An exposed β-strand poses two problems for a binder: its backbone needs hydrogen-bond partners, and the nonpolar side chains beside it need cover. The target, the plug domain of a TonB-dependent receptor from Chitinophaga, offers such a site to a 75-residue minibinder. All structures and outcomes here are computed, and none comes from measurement.

Target sequence: MKLFTGICCLLLMGAGAKAQEAADDAVQVYVVDSVEVESSAVNNIGPDQIAMITIARGRKTIEKFGERAANGVFYLETKPFARKRYNRLFSNLSPAYAAALQKLGSDSSFRYIMGDSVLTTNLESQLAAIEPRDITEVKVLTDPAQLKQYGLKEGEIGVVVKTK

Starting binder: LLRLLRVALDLLNRALEKGAGFNIRVDVDDDEPVYHNTPDRPRVTVASTPDFTAEIEYDPETDSFTVEIEERRRR

A model of the two together, with the target as the first chain:
């Protein structure tokens, strides 16, 4: 039995464009958790700890990094970094979320809901991928009847994230 | 650009061997890239650069993504 979200599941087809590899070697910029690193540092990150990778190329990256970014920039967010980022995002959007997070010290008892589904596997990756401007509501559920509606237990905090 | 995508895909394959996964996003400002996932909507994401085209397709039967990458010919 697999993922409800599908967004986290994998790609099985690989890239086959070998003729371009030498031209792509020259200069590449790697950034892990907002810190520029050497490409070898990426190999030290446990693959199960990765929340999201973004590969960017264009005028914005050249303005930030100079011509060394001409062949692209590799951004990697780890799960802990991504969690802090979306914890802040949701706190800025919902005073109730902020209050619950402050009271409990972490989101470990939070259950995140998107659409009709409670997120279970790879939830950091799913939450990290949400564009902030697409979020229409962050709603906190603590009422037992509402929690039961989603199959959640008393003591859990439901967090409904609605997007456009 | 293509080398970075291969690095990302290799990391994703390794994550899947451990029962994990993550999202890969490709942003190319100059060529109007089509990208990003939302957790509540499956999407076809298309990245188009002078060197290659890439298409990302959600397969609801396997609850997974497929990436097709085709090198653009240059003369």
């Amino acid at each position: 039995m697999k993922l409800f979200t599908g967004i986290c599941c994998l790609l099985l087809m690989g890239a086959g464009a070998k003729a371009q590899e030498a031209a792509d070697d020259a200069v590449q910029v790697y950034v892990v958790d907002s810190v520029e690193v050497e490409s070898s540092a990426v190999n030290n990150i446990g693959p199960d700890q990765i929340a999201m990778i973004t590969i960017a190329r264009g005028r914005k990256t050249i303005e930030k990094f100079g011509e060394r970014a001409a062949n692209g920039v590799f951004y990697l967010e780890t799960k802990p970094f991504a969690r802090k980022r979306y914890n802040r995002l949701f706190s800025n959007l919902s005073p109730a979320y902020a209050a619950a997070l402050q009271k409990l010290g972490s989101d470990s008892s939070f259950r995140y809901i998107m659409g009709d589904s409670v997120l279970t596997t790879n939830l950091e990756s799913q939450l990290a991928a949400i564009e902030p401007r697409d979020i229409t509501e962050v709603k906190v559920l603590t009422d037992p009847a509402q929690l039961k509606q989603y199959g959640l237990k008393e003591g859990e905090i439901g967090v409904v994230v609605k997007t456009k | 650009l293509l080398r970075l995508l291969r690095v990302a895909l290799d990391l994703l394959n390794r994550a899947l061997e451990k029962g994990a996964g993550f999202n890969i996003r490709v942003d190319v400002d100059d060529d109007e890239p089509v990208y990003h996932n939302t957790p509540d909507r499956p999407r076809v994401t298309v990245a188009s650069t002078p060197d290659f085209t890439a298409e990302i397709e959600y397969d609801p039967e396997t609850d997974s993504f497929t990436v097709e990458i085709e090198e653009r010919r240059r003369r």

The starting binder, the initial lead, pairs its first strand with target Ile53, Ile55 and Arg57, and lays its helix across target Pro47, Ile50 and Phe74. Each trial makes several swaps in the current lead.

## Trial 1

L4M replaces a helix leucine lying against target Tyr30, Ile55, Phe74 and their neighbors. L5D replaces one touching target Ile55, and L16F one without stable contact. For this binder, predicted association is strongly disfavored relative to the current lead.

Binder Met4 keeps only target Phe74, while binder Asp5 hydrogen-bonds to target Tyr30 and Ser39 in a shifted pose. The new bonds probably cannot repay the lost nonpolar cover of target Ile55.

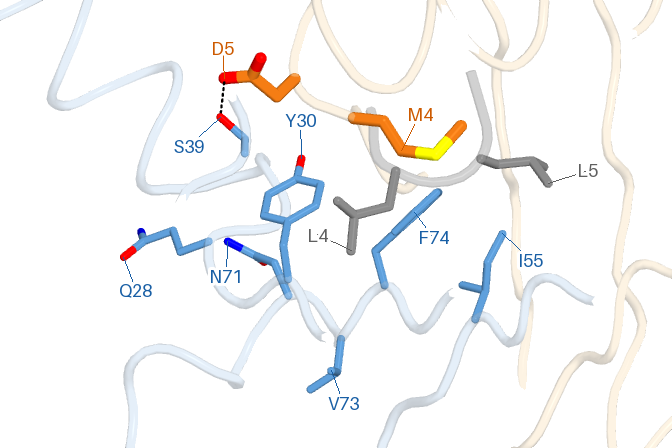
L4M and L5D, with old side chains in gray, new ones in orange, and target residues including Tyr30, Ser39, Ile55 and Phe74 in blue. Only one of the repeated predictions is pictured each time, with dashes for its possible hydrogen bonds; the text counts only contacts that most of the models share.

## Trial 2

R14F removes a helix arginine resting on target Pro47, and D30S a loop aspartate grazing target Arg59. The binder is predicted to underperform the current lead by a wide margin.

No reliable pose emerges, so contacts cannot explain the result.

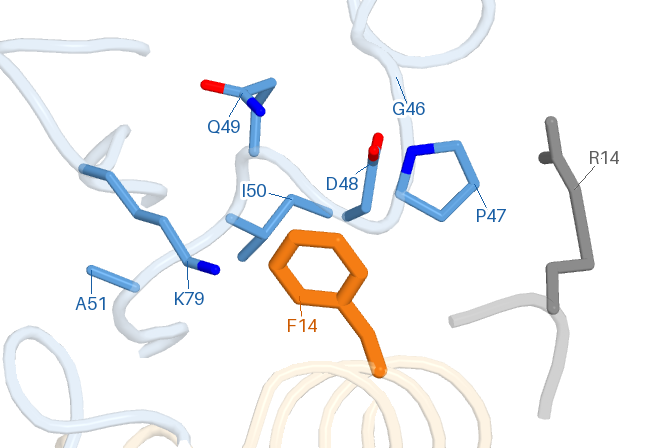
R14F laid onto the earlier design's pose, near target Pro47, Asp48 and Ile50.

## Trial 3

V7K changes a helix valine touching target Phe74. In the pairing strand, N23M removes an amide bonded to target Ser125, and D27I an aspartate beside target Ala56. The result is a tighter predicted binder than the current lead, and all three swaps carry forward.

Binder Lys7 lies along target Tyr30, Val42 and Phe74 and hydrogen-bonds to target Asn43. Binder Met23 and Ile27 preserve the backbone pairing and contact target Ala129 and Thr54, respectively. Lysine's nonpolar stem and polar tip may suit this mixed surface, and isoleucine favors strands, but the contributions are not separated.

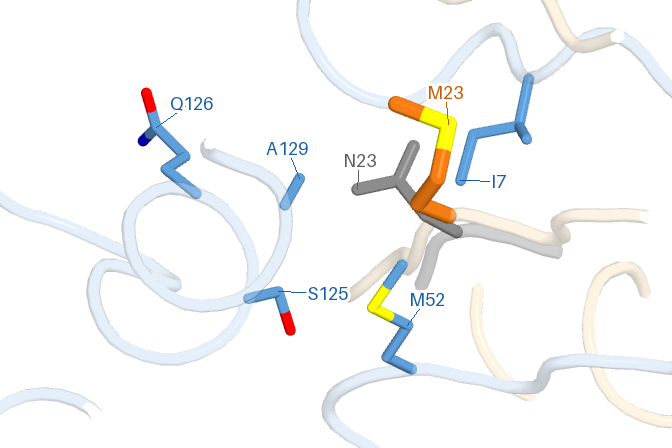
N23M beside target Met52, Ser125 and Ala129.

## Trial 4

K18S shortens a helix residue touching target Asp48, I27V trims the side chain on target Thr54, and N37L changes a noncontacting second-strand position. With these in place, predicted binding is weaker than for the current lead.

Binder Ser18 scarcely reaches target Asp48, and binder Val27 meets target Ala56 instead of Thr54. Losing either the positive charge near an acid or the threonine contact could be responsible.

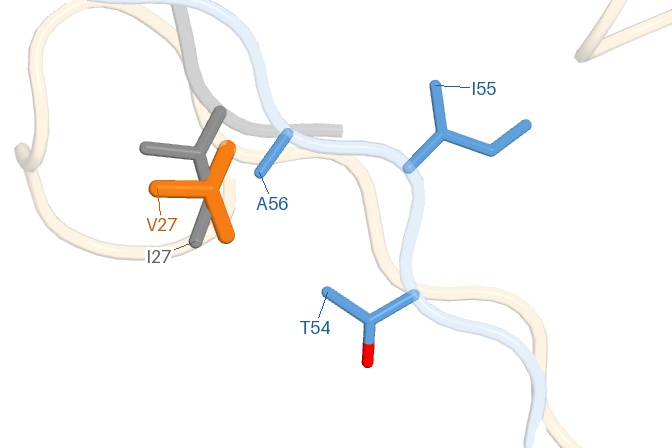
I27V beside target Thr54, Ile55 and Ala56.

## Trial 5

G19D and A54M alter loop and strand positions without stable contacts, and V46Y replaces a strand valine that brushes target Cys8. The modelled hold on the target is essentially unchanged, and the current lead stays.

None of the new side chains engages the target consistently, which probably explains the tolerance.

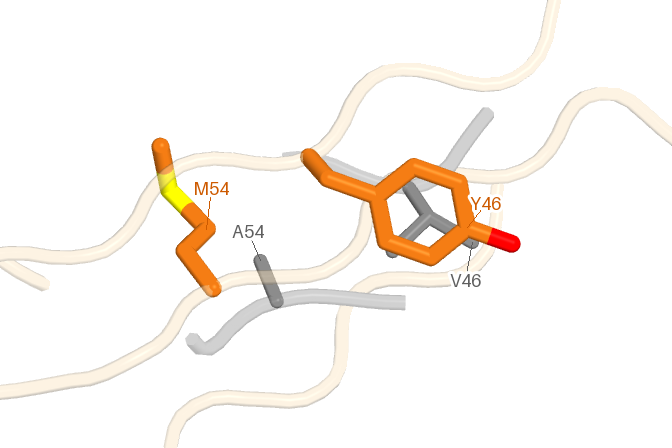
V46Y and A54M, with the old binder laid onto the new pose and no target residue close enough to draw.

## Trial 6

L2I, near the amino terminus, joins F65L and E70V in the fifth strand, all at positions lacking persistent target contact. Predicted association is on par with the current lead, which is retained.

Binder Ile2 and Leu65 only skim target Ala17 and Leu10, apparently too lightly to matter.

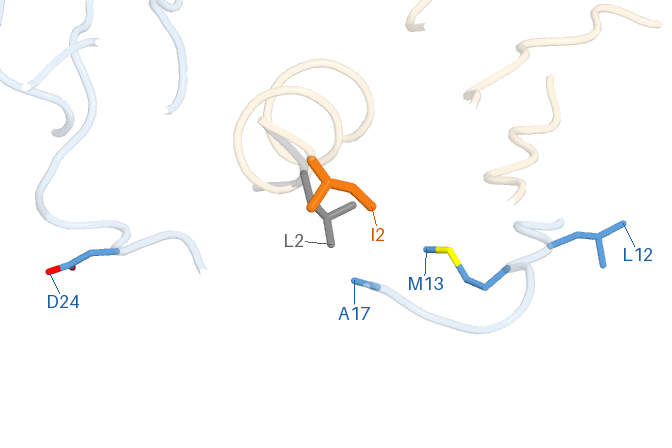
L2I near target Leu12, Met13, Ala17 and Asp24.

## Trial 7

V26S replaces a pairing-strand valine that grazes target Ile55, and F52L a noncontacting fourth-strand residue. The binder is predicted to perform like the current lead and is not adopted.

Binder Ser26 grazes the same isoleucine, suggesting that a nonpolar side chain contributes little here.

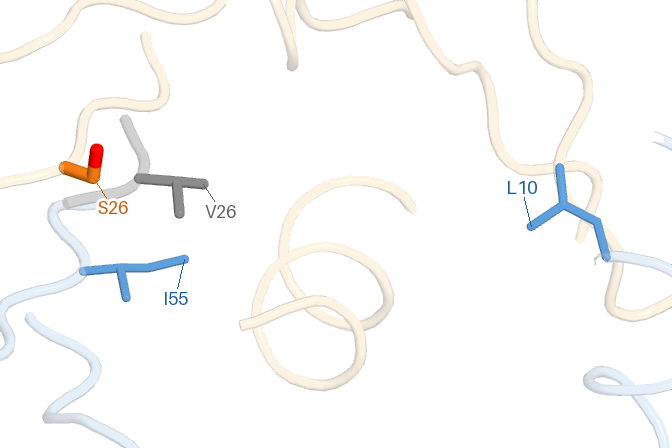
V26S near target Leu10 and Ile55.

## Trial 8

L4N puts an amide in place of the helix leucine on target Tyr30, Ile55 and Phe74. G21S alters a loop glycine whose backbone bonds to target Asn122 and Ser125. This pair gives a tighter predicted binder than the current lead and carries forward.

Binder Asn4 retains target Ile55 and Phe74, and binder Ser21 keeps both backbone bonds. As the pose shifts, binder Leu11 reaches target Ile53, and binder Tyr35 bonds to the backbone of target Ala129. Serine may stiffen the loop, or asparagine may let the helix settle differently.

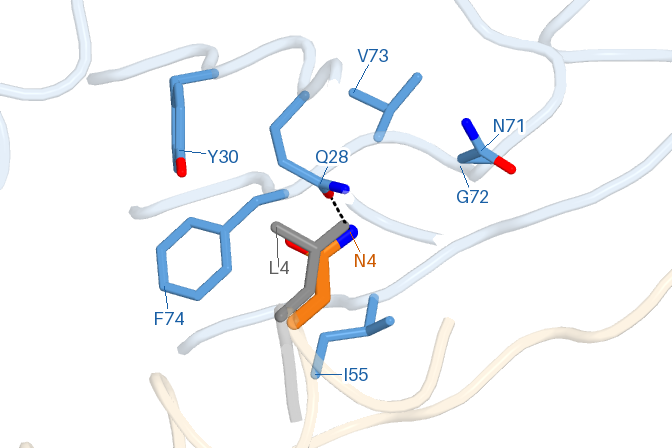
L4N among target Gln28, Tyr30, Ile55 and Phe74.

## Trial 9

I24V and V26I alter pairing-strand residues that lightly touch target Ile55, the former also target Ile53. N37E adds charge at a noncontacting position. With these in place, predicted binding is much weaker than for the current lead.

The light contacts persist, but binder Ser21 loses its bonds to target Asn122 and Ser125. Altered packing along the strand may disturb the preceding loop.

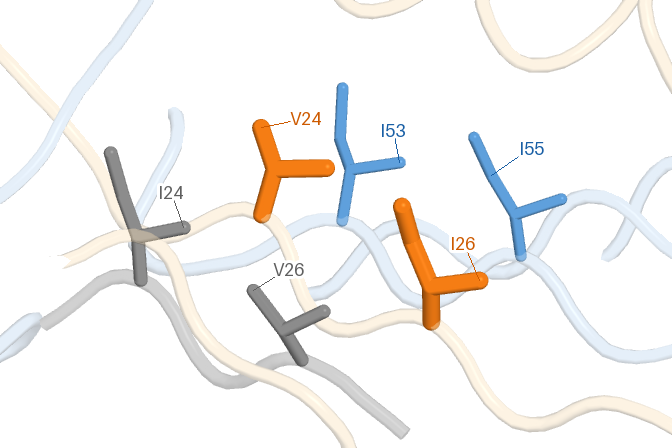
I24V and V26I beside target Ile53 and Ile55.

## Trial 10

A8L enlarges a helix alanine on target Ile53, and A20S alters a loop alanine on target Asp48. D29N neutralizes a loop residue whose backbone pairs with target Arg57. The modelled hold tightens, and this design becomes the current lead.

Binder Leu8 spans target Ile53 and Phe74, while binder Ser20 stays on target Asp48. Binder Asn29 adds hydrogen bonds to the backbone of target Arg59 and Lys60, and binder Asn4 now bonds to target Tyr30 and Ser39. Fuller nonpolar packing may help, as may an amide that donates hydrogen bonds where aspartate cannot.

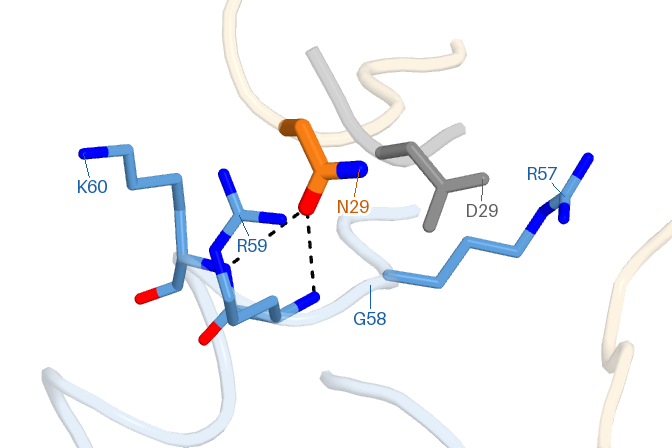
D29N beside target Arg57, Gly58, Arg59 and Lys60.

## Trial 11

D10E lengthens a noncontacting helix residue, V26I enlarges a valine grazing target Ile55 and Arg57, and T45A shortens a third-strand residue resting on that arginine. Predicted association is strongly disfavored relative to the current lead.

Binder Ala45 loses the arginine, and binder Glu10 hardly reaches target Asn43. The pose shifts and binder Asn4 parts from target Tyr30 and Ser39, losses that plausibly outweigh new helix packing elsewhere.

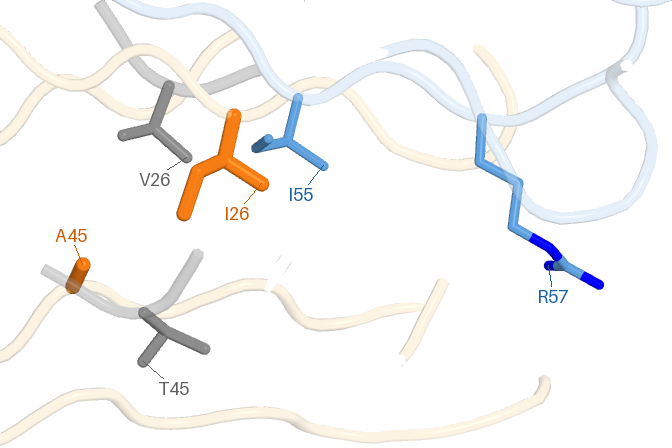
V26I and T45A near target Ile55 and Arg57.

## Trial 12

L11F enlarges the helix leucine on target Val42 and Pro47, while N37E and T38A alter noncontacting positions. The binder is predicted to fall far short of the current lead.

Binder Phe11 additionally touches target Ile45, Ile50 and Ile53, but binder Lys7 loses its bond to target Asn43, and binder Glu32 approaches target Asp134. Crowding by the ring and repulsion between the acids are both possible costs.

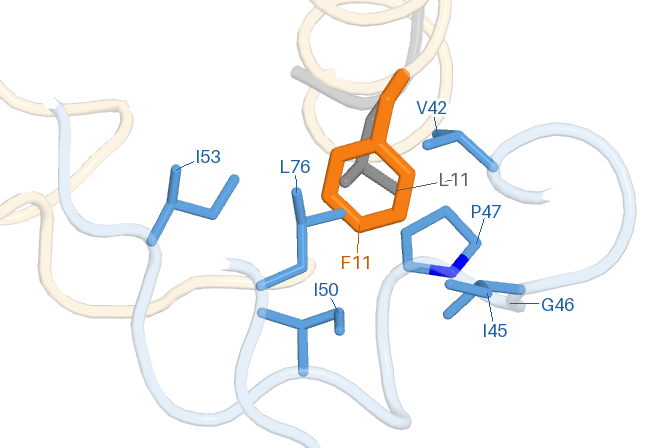
L11F among target Val42, Ile45, Pro47, Ile50 and Ile53.

## Trial 13

V26I again enlarges the valine bordering target Ile55 and Arg57, now with P42D in a noncontacting loop. The result is a far looser predicted binder than the current lead.

Binder Ile26 settles against target Ile55, while binder Lys7 and Arg14 lose hydrogen bonds to target Asn43 and Val42. Since serine is tolerated at position 26 in an earlier lead, added bulk may be the difficulty, although removing proline could also matter.

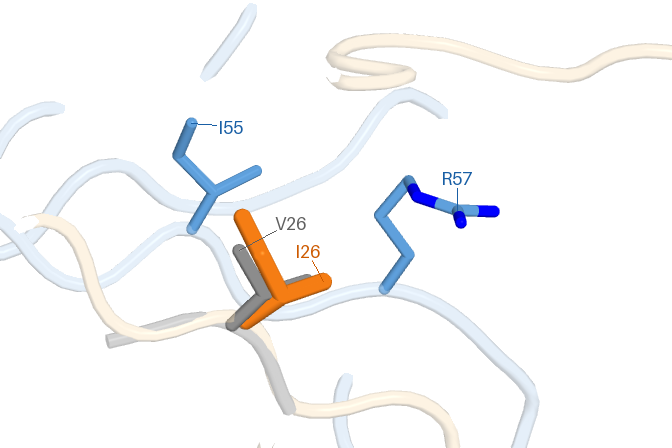
V26I beside target Ile55 and Arg57.

## Trial 14

L11F, at the contact with target Val42 and Pro47, is paired with H36F at a noncontacting second-strand position. With both in place, predicted binding is much weaker than for the current lead.

The binder cannot be placed with confidence. The swap shared with trial 12 casts suspicion on binder Phe11.

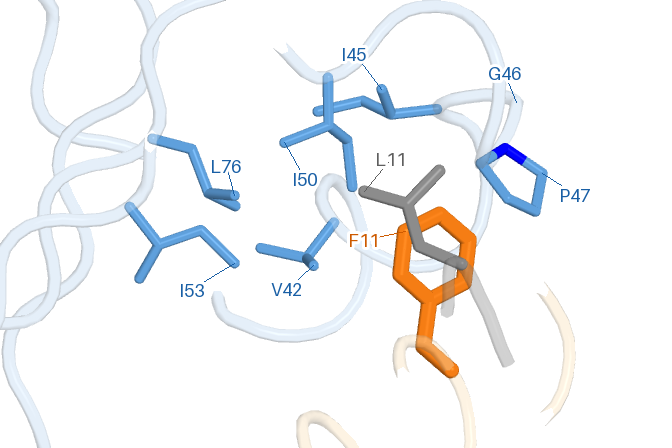
L11F with target Val42, Pro47 and Ile50.

## Trial 15

I24V trims a pairing-strand residue now resting on target Ile55, and V28L enlarges one on target Arg57. The modelled hold loosens sharply.

Binder Leu28 keeps the arginine, but binder Val24 only brushes target Ile53 and Ile55. In the shifted pose, binder Asn4 loses target Tyr30 and Ser39. The missing methyl group may leave the interface underpacked.

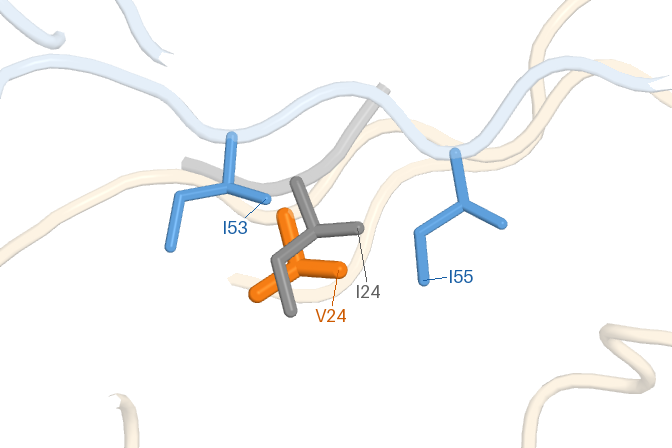
I24V beside target Ile53 and Ile55.

## Trial 16

I24V again shortens the side chain on target Ile55, alongside F65W at a noncontacting fifth-strand position. Predicted association is heavily disfavored relative to the current lead.

Binder Val24 makes only marginal contact and binder Trp65 no stable contact, while binder Lys7 and Arg14 lose hydrogen bonds. Three large losses with different companions implicate I24V without isolating it.

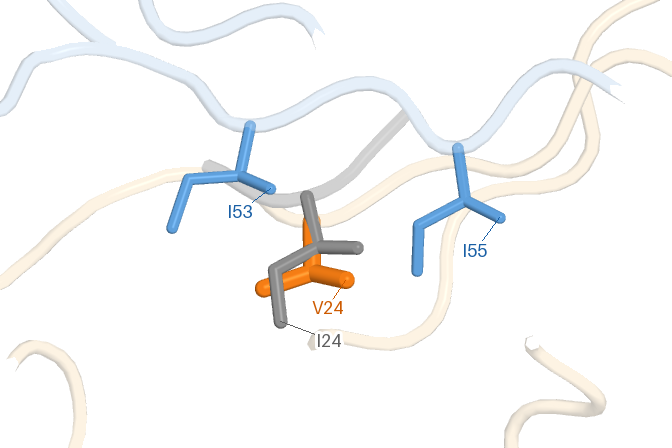
I24V with target Ile53 and Ile55.

## Trial 17

L11F replaces the leucine on target Val42 and Pro47, and P50A a loop proline with no lasting target contact. The binder is predicted to underperform the current lead greatly.

The pose is too uncertain to supply a structural explanation.

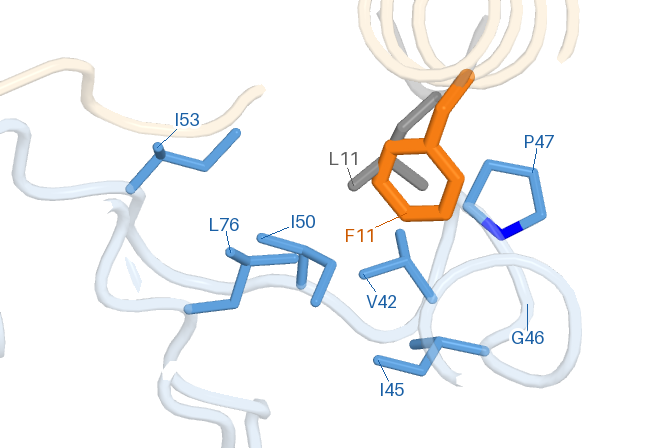
L11F near target Val42, Pro47 and Ile53.

## Trial 18

L11F, facing target Val42 and Pro47, is combined with L16M in the helix and D31G in a loop, both at noncontacting positions. This yields a much looser predicted binder than the current lead.

Again there is no dependable pose from which to read contacts.

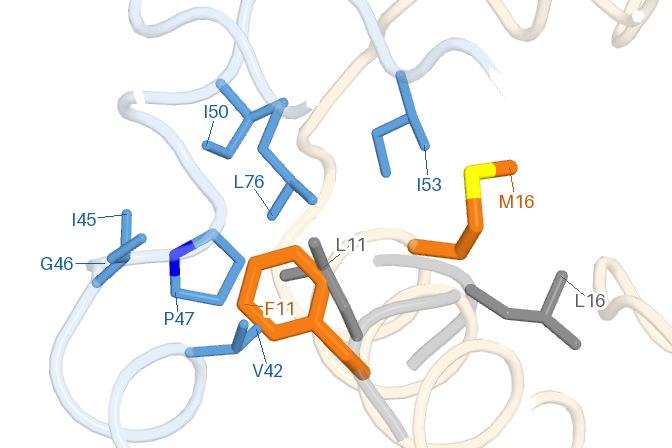
L11F near target Ile45, Pro47 and Ile50.

## Trial 19

L11F changes the same contact with target Val42 and Pro47, while T53R adds charge at a noncontacting fourth-strand position. With these in place, predicted binding is far weaker than for the current lead.

Binder Phe11 reaches target Val42, Ile50, Ile53 and Leu76, and binder Asp30 gains a salt bridge to target Arg59. However, binder Asn4 loses target Tyr30 and Ser39. Every design containing L11F fares much worse, suggesting that the ring fits only at the expense of the helix's polar contacts.

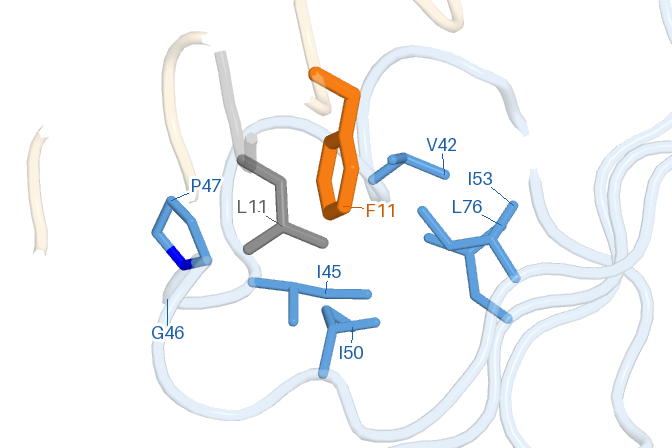
L11F among target Val42, Ile50, Ile53 and Leu76.

## What the predictions favor

The best design is that of trial 10, which is predicted to bind far better than the starting binder. It carries L4N, V7K, A8L, A20S, G21S, N23M, D27I and D29N.

Final binder: LLRNLRKLLDLLNRALEKGSSFMIRVIVNDDEPVYHNTPDRPRVTVASTPDFTAEIEYDPETDSFTVEIEERRRR

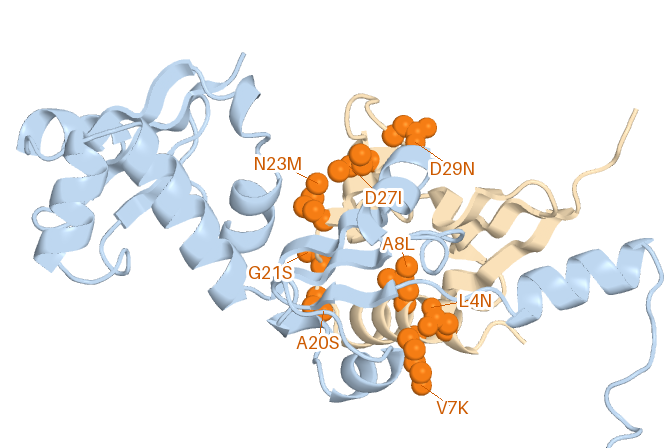
The final complex, with the target in pale blue, the binder in pale orange, and side chains that differ from the start as orange spheres.

The predictions favor a binder whose backbone, at positions 23, 25, 27 and 29, pairs with the target from Ala51 to Arg57. Binder Met23, Ile24 and Ile27 supply nonpolar cover for target Met52, Ile55 and Thr54, and binder Arg25 forms a salt bridge with target Glu131. Small neutral polar residues secure the ends, with binder Ser21 bonding to target Asn122 and binder Asn29 to the backbone of target Arg59 and Lys60.

On the binder's helix, they favor leucines at positions 8 and 11 against target Ile53, Phe74, Val42 and Pro47. Around these lie hydrogen-bonding side chains: binder Asn4 to target Ser39, binder Lys7 to target Asn43, and binder Arg14 to the backbone of target Val42 and Ile45.

They consistently disfavor designs containing L11F, I24V or V26I, and single trials also caution against L5D and R14F. Because every swap has companions, these assignments remain inferences. Several peripheral swaps make little difference, whereas extra nonpolar contact repeatedly fails to improve predicted binding when the helix's hydrogen bonds are lost.